# Mutating a nanobody against a Poribacteria sorting-domain protein

The target was the secretion system C-terminal sorting domain-containing protein from Poribacteria bacterium.

Target sequence, possibly a single domain: MSSETVYNYPNPFRSSQGTTFRYVANEEVEEITVQIFNLNGEPIGILRRNGDGDIKWPNPDLNFGLYVYQMEVQLGTGQTRTFQRLLQVE

Starting nanobody, numbered sequentially along its chain: QVQLVESGGGSVQAGGSLRLSCAASGYTSNIVLMGWFRQAPGKEREGVAALITESGQKYYADSVKGRFTVSLDNAKNTVYLQMNSLKPEDTALYYCAALVTLRIGRGLTSMKFYWGQGTQVTVSA

Modelled complex:
Amino acid sequence: MSSETVYNYPNPFRSSQGTTFRYVANEEVEEITVQIFNLNGEPIGILRRNGDGDIKWPNPDLNFGLYVYQMEVQLGTGQTRTFQRLLQVE
Amino acid sequence: QVQLVESGGGSVQAGGSLRLSCAASGYTSNIVLMGWFRQAPGKEREGVAALITESGQKYYADSVKGRFTVSLDNAKNTVYLQMNSLKPEDTALYYCAALVTLRIGRGLTSMKFYWGQGTQVTVSA
């Protein structure tokens, strides 16, 4: 079983703090994409990074509430992994 | 297309329990979140509890924490809401909801909400 792990920190977070998205695995990462949606399914942001590493989202200017993000990880093998998580703005 | 069918609503005395069920059918492999919302007369619809299907991550409204439990049977694409220690203020029409991804390109996704018809929960003092 591959060790997960997809999360953002802090979570919950105040919009003025921002948050950081992280993918943790022992695999070679080619690209990470994070799409953020409100609970009406409307897109509110997209963040990308080449290679592994954190994706920072400083001061996203979001209202209090719940959001969903999808992280898509393109691996060096050509394989793609996709995850969904809850994002809490306080 | 996703179709949602709720069941389990009804009337109960304060302090009682009910268990709501919501079965999803159709293109269920693209469901990323299932959850429960409620609407009382004259009030706006509010989120009650939700669960991310892949990770099992859960959310509860503060007003129901410790009393309600959301769970998912992945094999049946059915989400449940166990409602304990019910109070008159929990009286509402409870809706099942599913958030579905629709792939639109490499690294690009749209999401759409599907709703059930609602099931009434009435809690008497």
């Amino acid at each position: 079983m591959s060790s997960e792990t997809v999360y953002n920190y802090p979570n919950p977070f105040r919009s003025s703090q921002g948050t950081t998205f992280r993918y943790v695995a022992n695999e070679e990462v080619e690209e990470i994409t994070v799409q953020i949606f409100n609970l009406n399914g409307e897109p509110i942001g997209i963040l990308r990074r080449n290679g592994d590493g954190d994706i920072k989202w400083p001061n996203p200017d979001l209202n209090f509430g719940l959001y969903v993000y999808q992280m898509e990880v393109q691996l060096g093998t050509g394989q793609t992994r996709t995850f969904q998580r809850l994002l809490q703005v306080e | 297309q996703v179709q949602l069918v709720e069941s389990g609503g009804g009337s109960v005395q304060a302090g009682g329990s009910l268990r709501l069920s919501c079965a999803a059918s159709g293109y269920t492999s693209n469901i990323v979140l299932m959850g429960w919302f409620r609407q009382a007369p004259g009030k706006e619809r509010e989120g009650v509890a939700a669960l991310i299907t892949e990770s099992g991550q859960k959310y509860y409204a503060d007003s129901v924490k410790g009393r309600f439990t959301v769970s998912l049977d992945n094999a049946k694409n059915t989400v449940y809401l166990q409602m304990n220690s019910l109070k008159p203020e929990d009286t509402a029409l409870y809706y099942c909801a599913a958030l579905v991804t629709l792939r639109i390109g490499r690294g690009l996704t749209s999401m759409k909400f599907y709703w059930g018809q609602g099931t009434q929960v009435t809690v008497s003092a």

All structures and binding effects here were computed, not observed.

## Gln57Gly and Leu99Lys

In the binder, Gln57 of CDR2 lay against target Leu86 and hydrogen-bonded to its backbone, while Leu99 of CDR3 rested on target Val68. Predicted affinity was far lower than for the starting design, which remained the incumbent. No reliable binding geometry emerged. Removing a hydrogen bond and placing a charge beside valine could each have contributed.

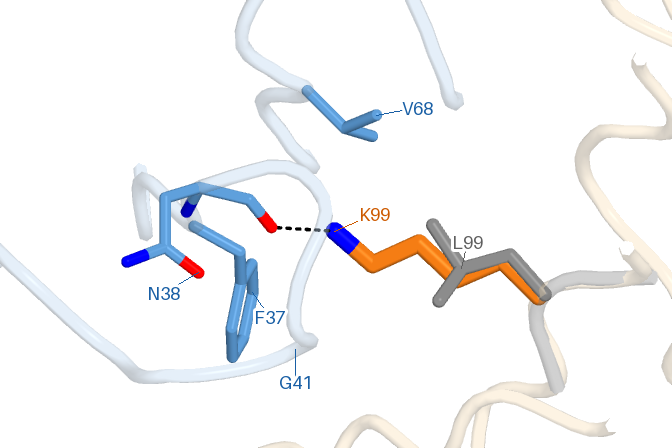
Leu99Lys near target Phe37 and Val68, with the old side chain gray, the new one orange and target residues blue. These views use one predicted model apiece and draw its polar contacts as dashes; only those that persist from model to model count as bonds in the text.

## Leu33Trp and Thr109Tyr

Leu33 in CDR1 grazed target Val68 and Leu86. Thr109 in CDR3 contacted target Phe37 and Gln70, hydrogen-bonding to Gln70 and, through its own backbone, to Gln35. The modelled interface deteriorated. Trp33 remained peripheral, and Tyr109 bonded to target Glu72 instead of Gln70, suggesting that its hydroxyl reached too far.

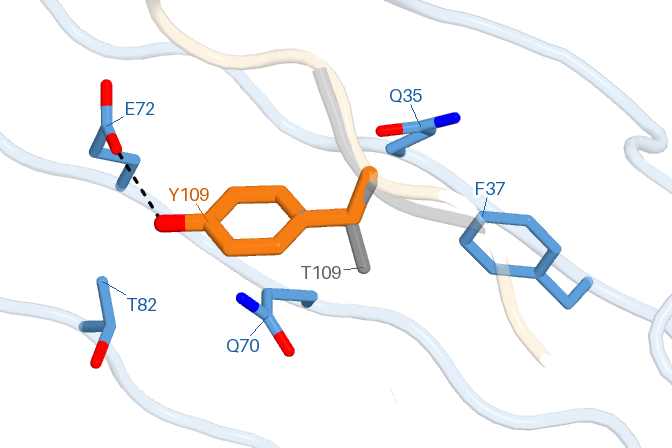
Thr109Tyr with target Gln35, Gln70 and Glu72.

## Ser55Asp and Thr109Gly

Ser55 in CDR2 sat against target Arg85, and Thr109 bridged target Gln35 and Gln70. This candidate underperformed in silico. Asp55 formed a salt bridge with Arg85 and binder Met111 reached Gln70, but Gly109 kept only the backbone bond. The lost threonine side chain may have outweighed those gains.

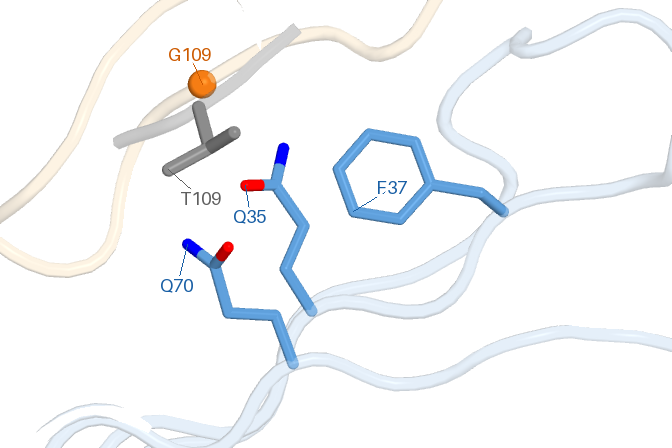
Thr109Gly with target Gln35, Phe37 and Gln70.

## Leu99Phe and Thr101Ile

Leu99 contacted target Val68, while Thr101 in CDR3 only brushed target Gln70 and Gln84. Predicted affinity was essentially unchanged, so the incumbent stayed. Phe99 added target Phe37 and Gly41 to its contacts, and Ile101 remained marginal. Position 99 apparently tolerated a larger nonpolar group.

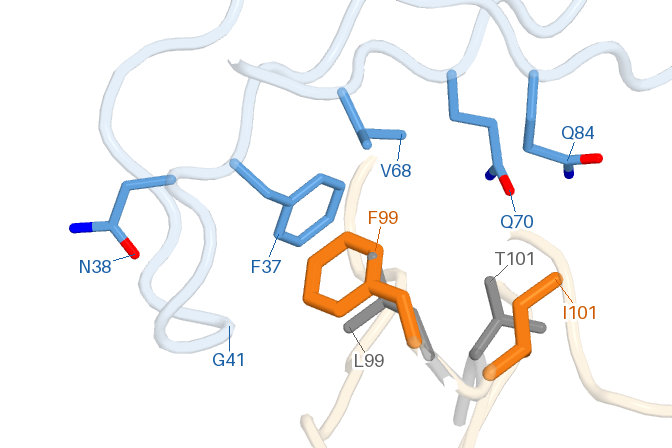
Leu99Phe and Thr101Ile near target Phe37, Val68 and Gln70.

## Thr101Arg and Ser110Asn

Both CDR3 residues were peripheral, Thr101 near target Gln70 and Gln84, and Ser110 near target Phe37. The pair was computed to be neutral and was not kept. Neither replacement found a firm partner, which may explain the indifference, although binder Met111 lost contact with target Val68.

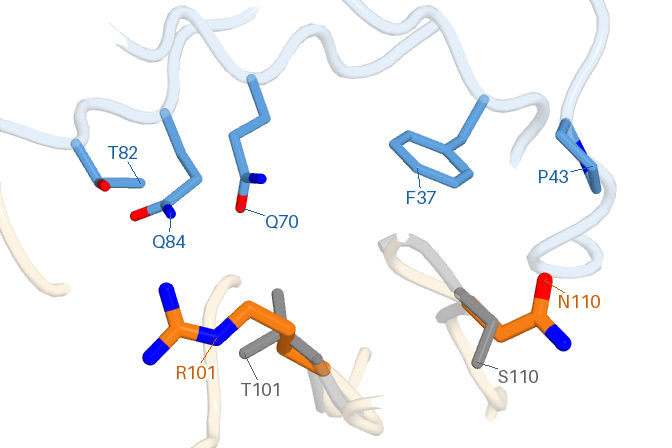
Thr101Arg and Ser110Asn near target Phe37, Gln70 and Gln84.

## Glu54Val and Phe113Tyr

Glu54 in CDR2 formed a salt bridge with target Arg85, and Phe113 in CDR3 lay against target Leu39 and Asn40. These mutations were predicted to impair binding. Tyr113 preserved both contacts, whereas Val54 made no lasting ones, so losing a polar partner for Arg85 was the likelier cause.

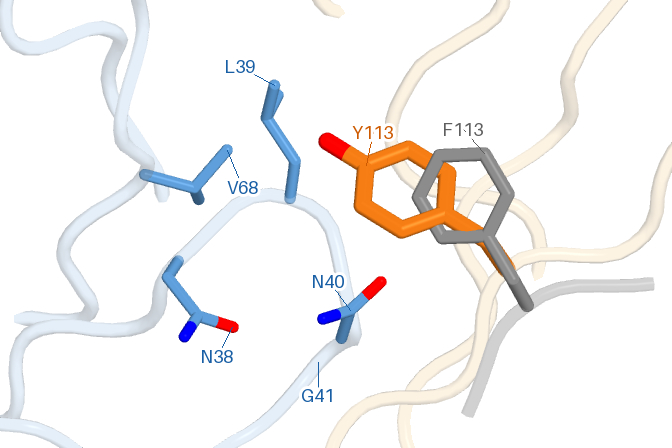
Phe113Tyr beside target Leu39 and Asn40.

## Thr109Leu and Ser110Thr

Thr109 bonded to target Gln35 and Gln70, while Ser110 skimmed target Phe37. The change was computed to be unfavorable. Leu109 still touched Gln70 but made neither hydrogen bond, and Thr110 had no stable contact. Nonpolar bulk seemed a poor substitute for a hydroxyl beside these glutamines.

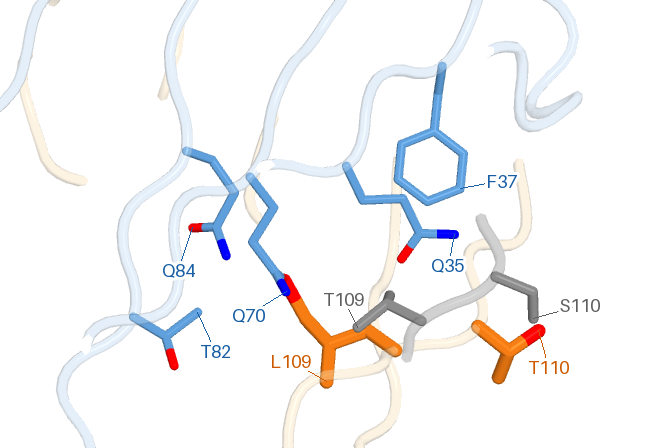
Thr109Leu and Ser110Thr with target Gln35, Phe37 and Gln70.

## Ile52Gln and Met111Trp

Ile52 in CDR2 covered target Gln84, Arg85 and Leu86, and Met111 in CDR3 nestled against target Phe37 and Val68. Predicted affinity fell. Gln52 bonded to Arg85 and Trp111 touched more residues, but the nanobody shifted, losing the backbone bonds involving its Gln57 and Thr109 and bringing its Asp62 near the like-charged target Glu90. Local gains probably came at the expense of the overall fit.

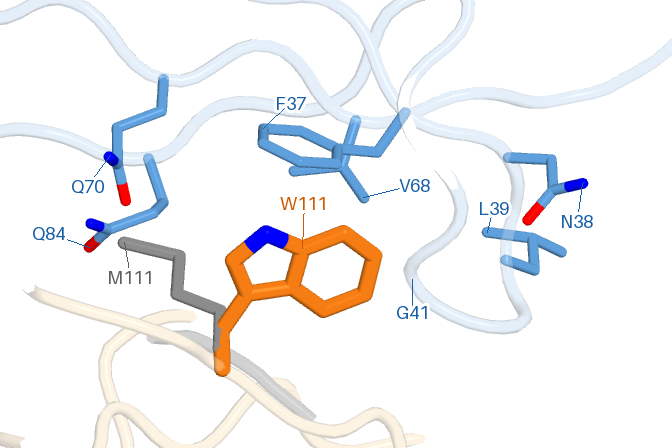
Met111Trp near target Phe37, Val68 and Gln84, with the old binder superimposed on the new pose.

## Tyr59Leu and Met111Leu

Tyr59 in CDR2 leaned on target Leu66, and Met111 spanned target Phe37 and Val68. The candidate underperformed the incumbent in silico. Leu59 contacted target Leu86 instead, and Leu111 retained only Phe37. Binder Thr109 lost its bond to target Gln35, and binder Asp62 again approached Glu90. The shorter side chains may have seated the nanobody less well.

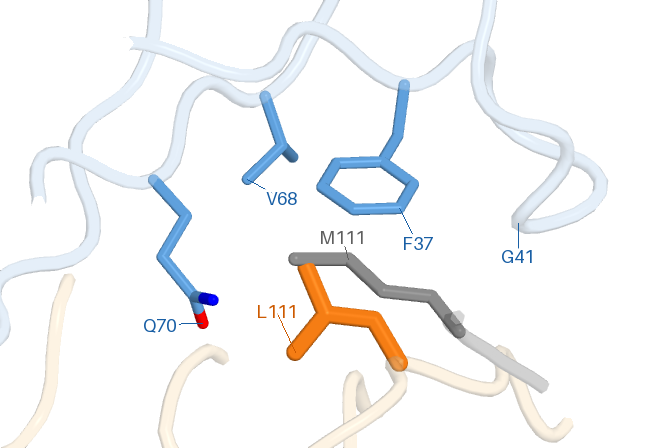
Met111Leu with target Phe37 and Val68.

## Gly107His and Met111Phe

Gly107 in CDR3 lay loosely by target Thr33, Gln35 and Glu72, while Met111 contacted target Phe37 and Val68. The pair was predicted to impair binding. The nanobody could not be placed with confidence, so contacts offered no explanation, though rings might fit poorly where a glycine and a flexible chain had been.

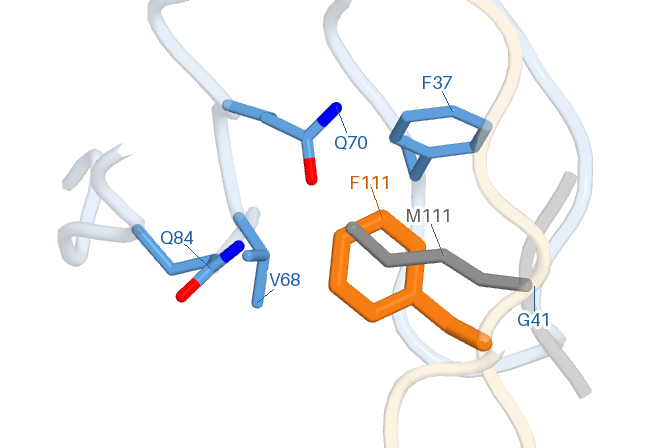
Met111Phe near target Phe37, Val68 and Gln70.

## Gly107Lys and Ser110Tyr

Gly107 made only glancing contact with target Thr33, Gln35 and Glu72, as Ser110 did with target Phe37. The modelled interface deteriorated. Lys107 gained a salt bridge with target Glu31 and Tyr110 stayed peripheral, which did not explain the decline. The loop may have needed glycine's backbone freedom.

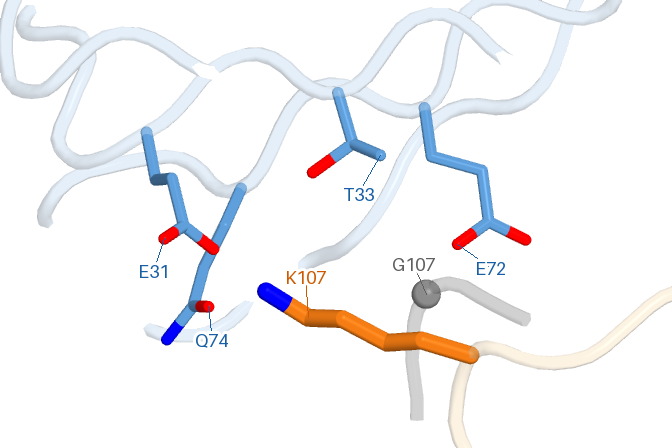
Gly107Lys with target Glu31, Thr33 and Glu72.

## Glu54Gln and Thr109Ser

Glu54 paired with target Arg85, and Thr109 touched target Phe37 while bonding to Gln35 and Gln70. Predicted affinity was higher, and this candidate became the incumbent. Gln54 hydrogen-bonded to Arg85 and the backbone of target Thr82 and Gln84, and contacted Phe83. Ser109 kept both hydrogen bonds, and binder Thr101 gained one to Gln70. Unlike a carboxylate, an amide can donate to backbone carbonyls, a plausible advantage, although neither mutation was tested alone.

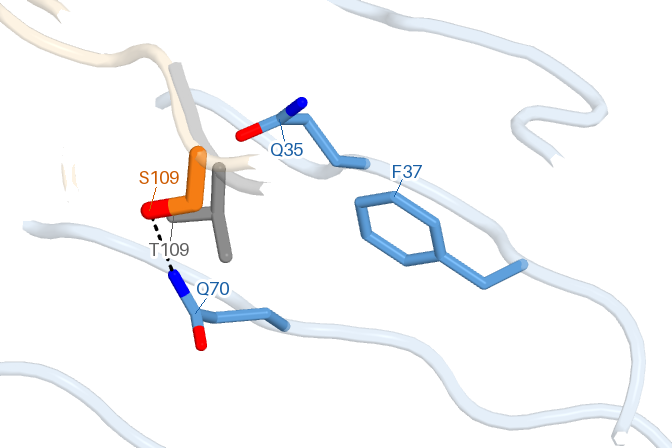
Thr109Ser with target Gln35, Phe37 and Gln70.

## Leu108Ser and Ser109Leu

Leu108 in CDR3 lightly touched target Gln35, Ile46 and Glu72, while Ser109 bonded to target Gln35 and Gln70. This pair was computed to be strongly unfavorable. Ser108 made no persistent contact, Leu109 lost both bonds, and binder Thr101 lost its bond to Gln70. As before, leucine at 109 appeared to disrupt this polar network.

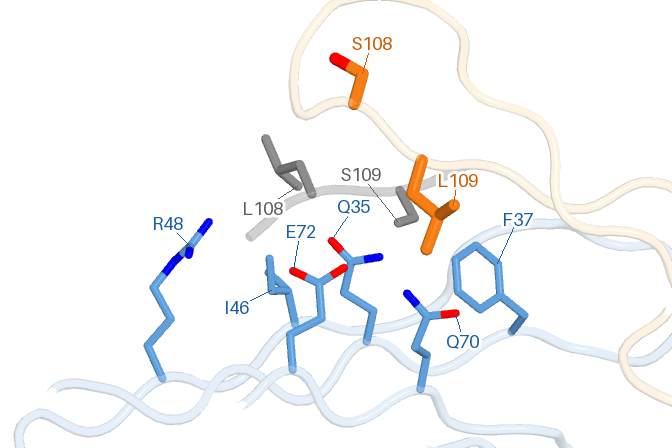
Leu108Ser and Ser109Leu with target Gln35, Ile46 and Gln70.

## Ser55Asn and Ser110Tyr

Ser55 rested against target Arg85, and Ser110 lay at the fringe of target Phe37. The candidate outperformed the incumbent in silico and replaced it. Asn55 added contact with target Ser3, while binder Arg106 gained a salt bridge with target Glu31 and contact with Gln74. Tyr110 remained marginal, so any benefit from it was probably indirect. Its presence here also cast suspicion on Gly107Lys in their earlier pairing.

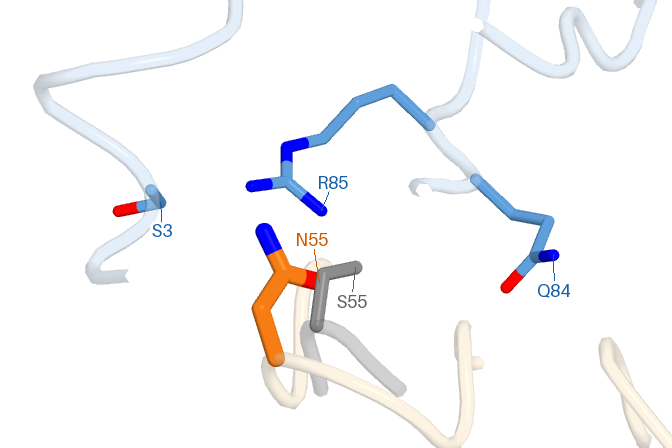
Ser55Asn with target Ser3 and Arg85.

## Leu33Val and Gly107Ala

Leu33 grazed target Val68 and Leu86, and Gly107 now hydrogen-bonded through its backbone to target Glu72. Predicted affinity was lower. Val33 settled against Val68 and Ala107 against target Thr33, but the Glu72 bond disappeared, as did binder Arg106's links to target Glu30 and Gln74. Even a methyl group at 107 may have displaced the loop.

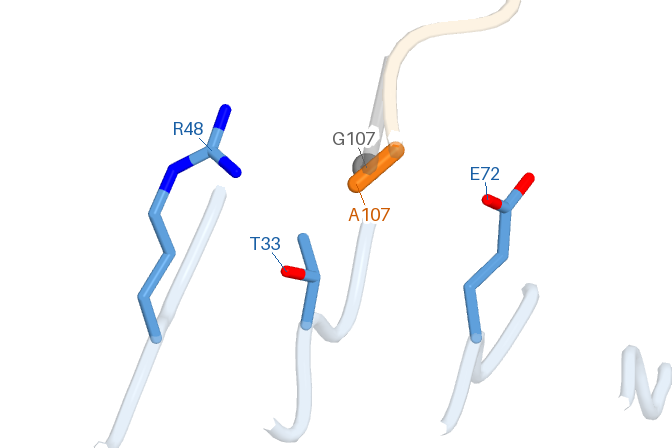
Gly107Ala with target Thr33, Arg48 and Glu72.

## Gly105Ser and Phe113Pro

Gly105 in CDR3 brushed target Glu72, and Phe113 contacted target Leu39 and Asn40. The modelled interface improved, and both mutations were carried forward. Ser105 had no consistent partner and Pro113 touched only Asn40, so their contacts did not account for the gain. Proline may have stiffened the base of CDR3.

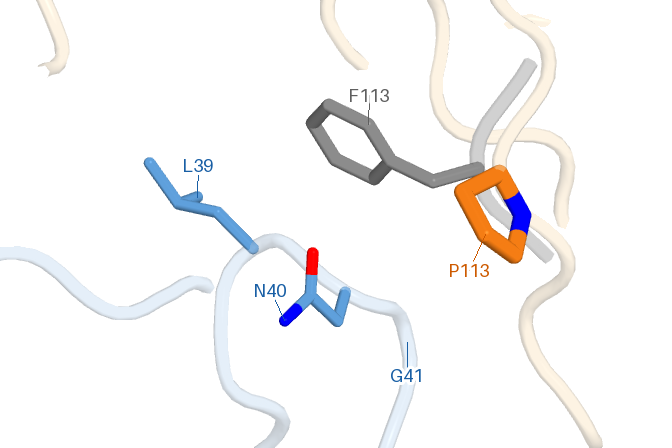
Phe113Pro beside target Leu39 and Asn40.

## The resulting design

The best design combined Glu54Gln, Ser55Asn, Gly105Ser, Thr109Ser, Ser110Tyr and Phe113Pro. Its interface was modelled with confidence, and it far outperformed the start in silico.

Final sequence: QVQLVESGGGSVQAGGSLRLSCAASGYTSNIVLMGWFRQAPGKEREGVAALITQNGQKYYADSVKGRFTVSLDNAKNTVYLQMNSLKPEDTALYYCAALVTLRISRGLSYMKPYWGQGTQVTVSA

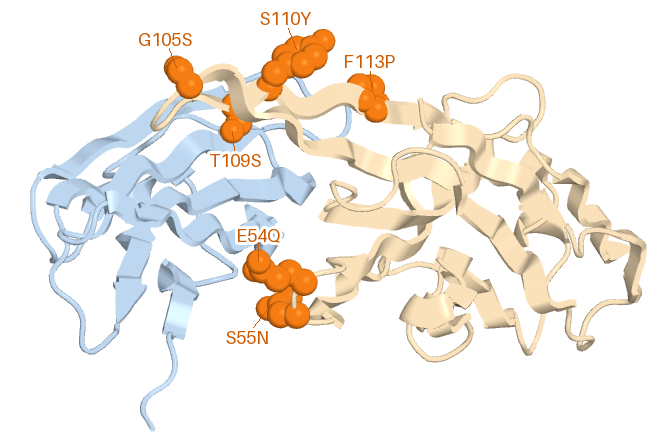
The final complex, with the target pale blue, the binder pale orange and the mutated side chains as orange spheres.

## What the predictions favor

Because mutations came in pairs, preferences at single positions are inferences. Along target Thr82 to Leu86, the predictions favored neutral amides at binder positions 54, 55 and 57, with Gln54 and Gln57 bonding to the target backbone and Ile52 supplying nonpolar contact. Beside target Phe37, Leu66 and Val68, they favored Met111, Tyr59 and a nonpolar residue at 99.

Target Gln35 and Gln70 were best matched by a small hydroxyl side chain at 109, supported by Thr101. The acidic patch of target Glu30, Glu31 and Glu72 paired with binder Arg103 and Arg106, while Gly107 bonded through its backbone to target Arg48 and Glu72. Position 113 did not need an aromatic ring.

The predictions argued against bulk or a missing hydroxyl at 109, any tested replacement of Gly107 or Met111, valine at 54, and combining lysine at 99 with glycine at 57. New salt bridges or extra contacts were no guarantee of higher predicted affinity, particularly when existing hydrogen bonds were lost.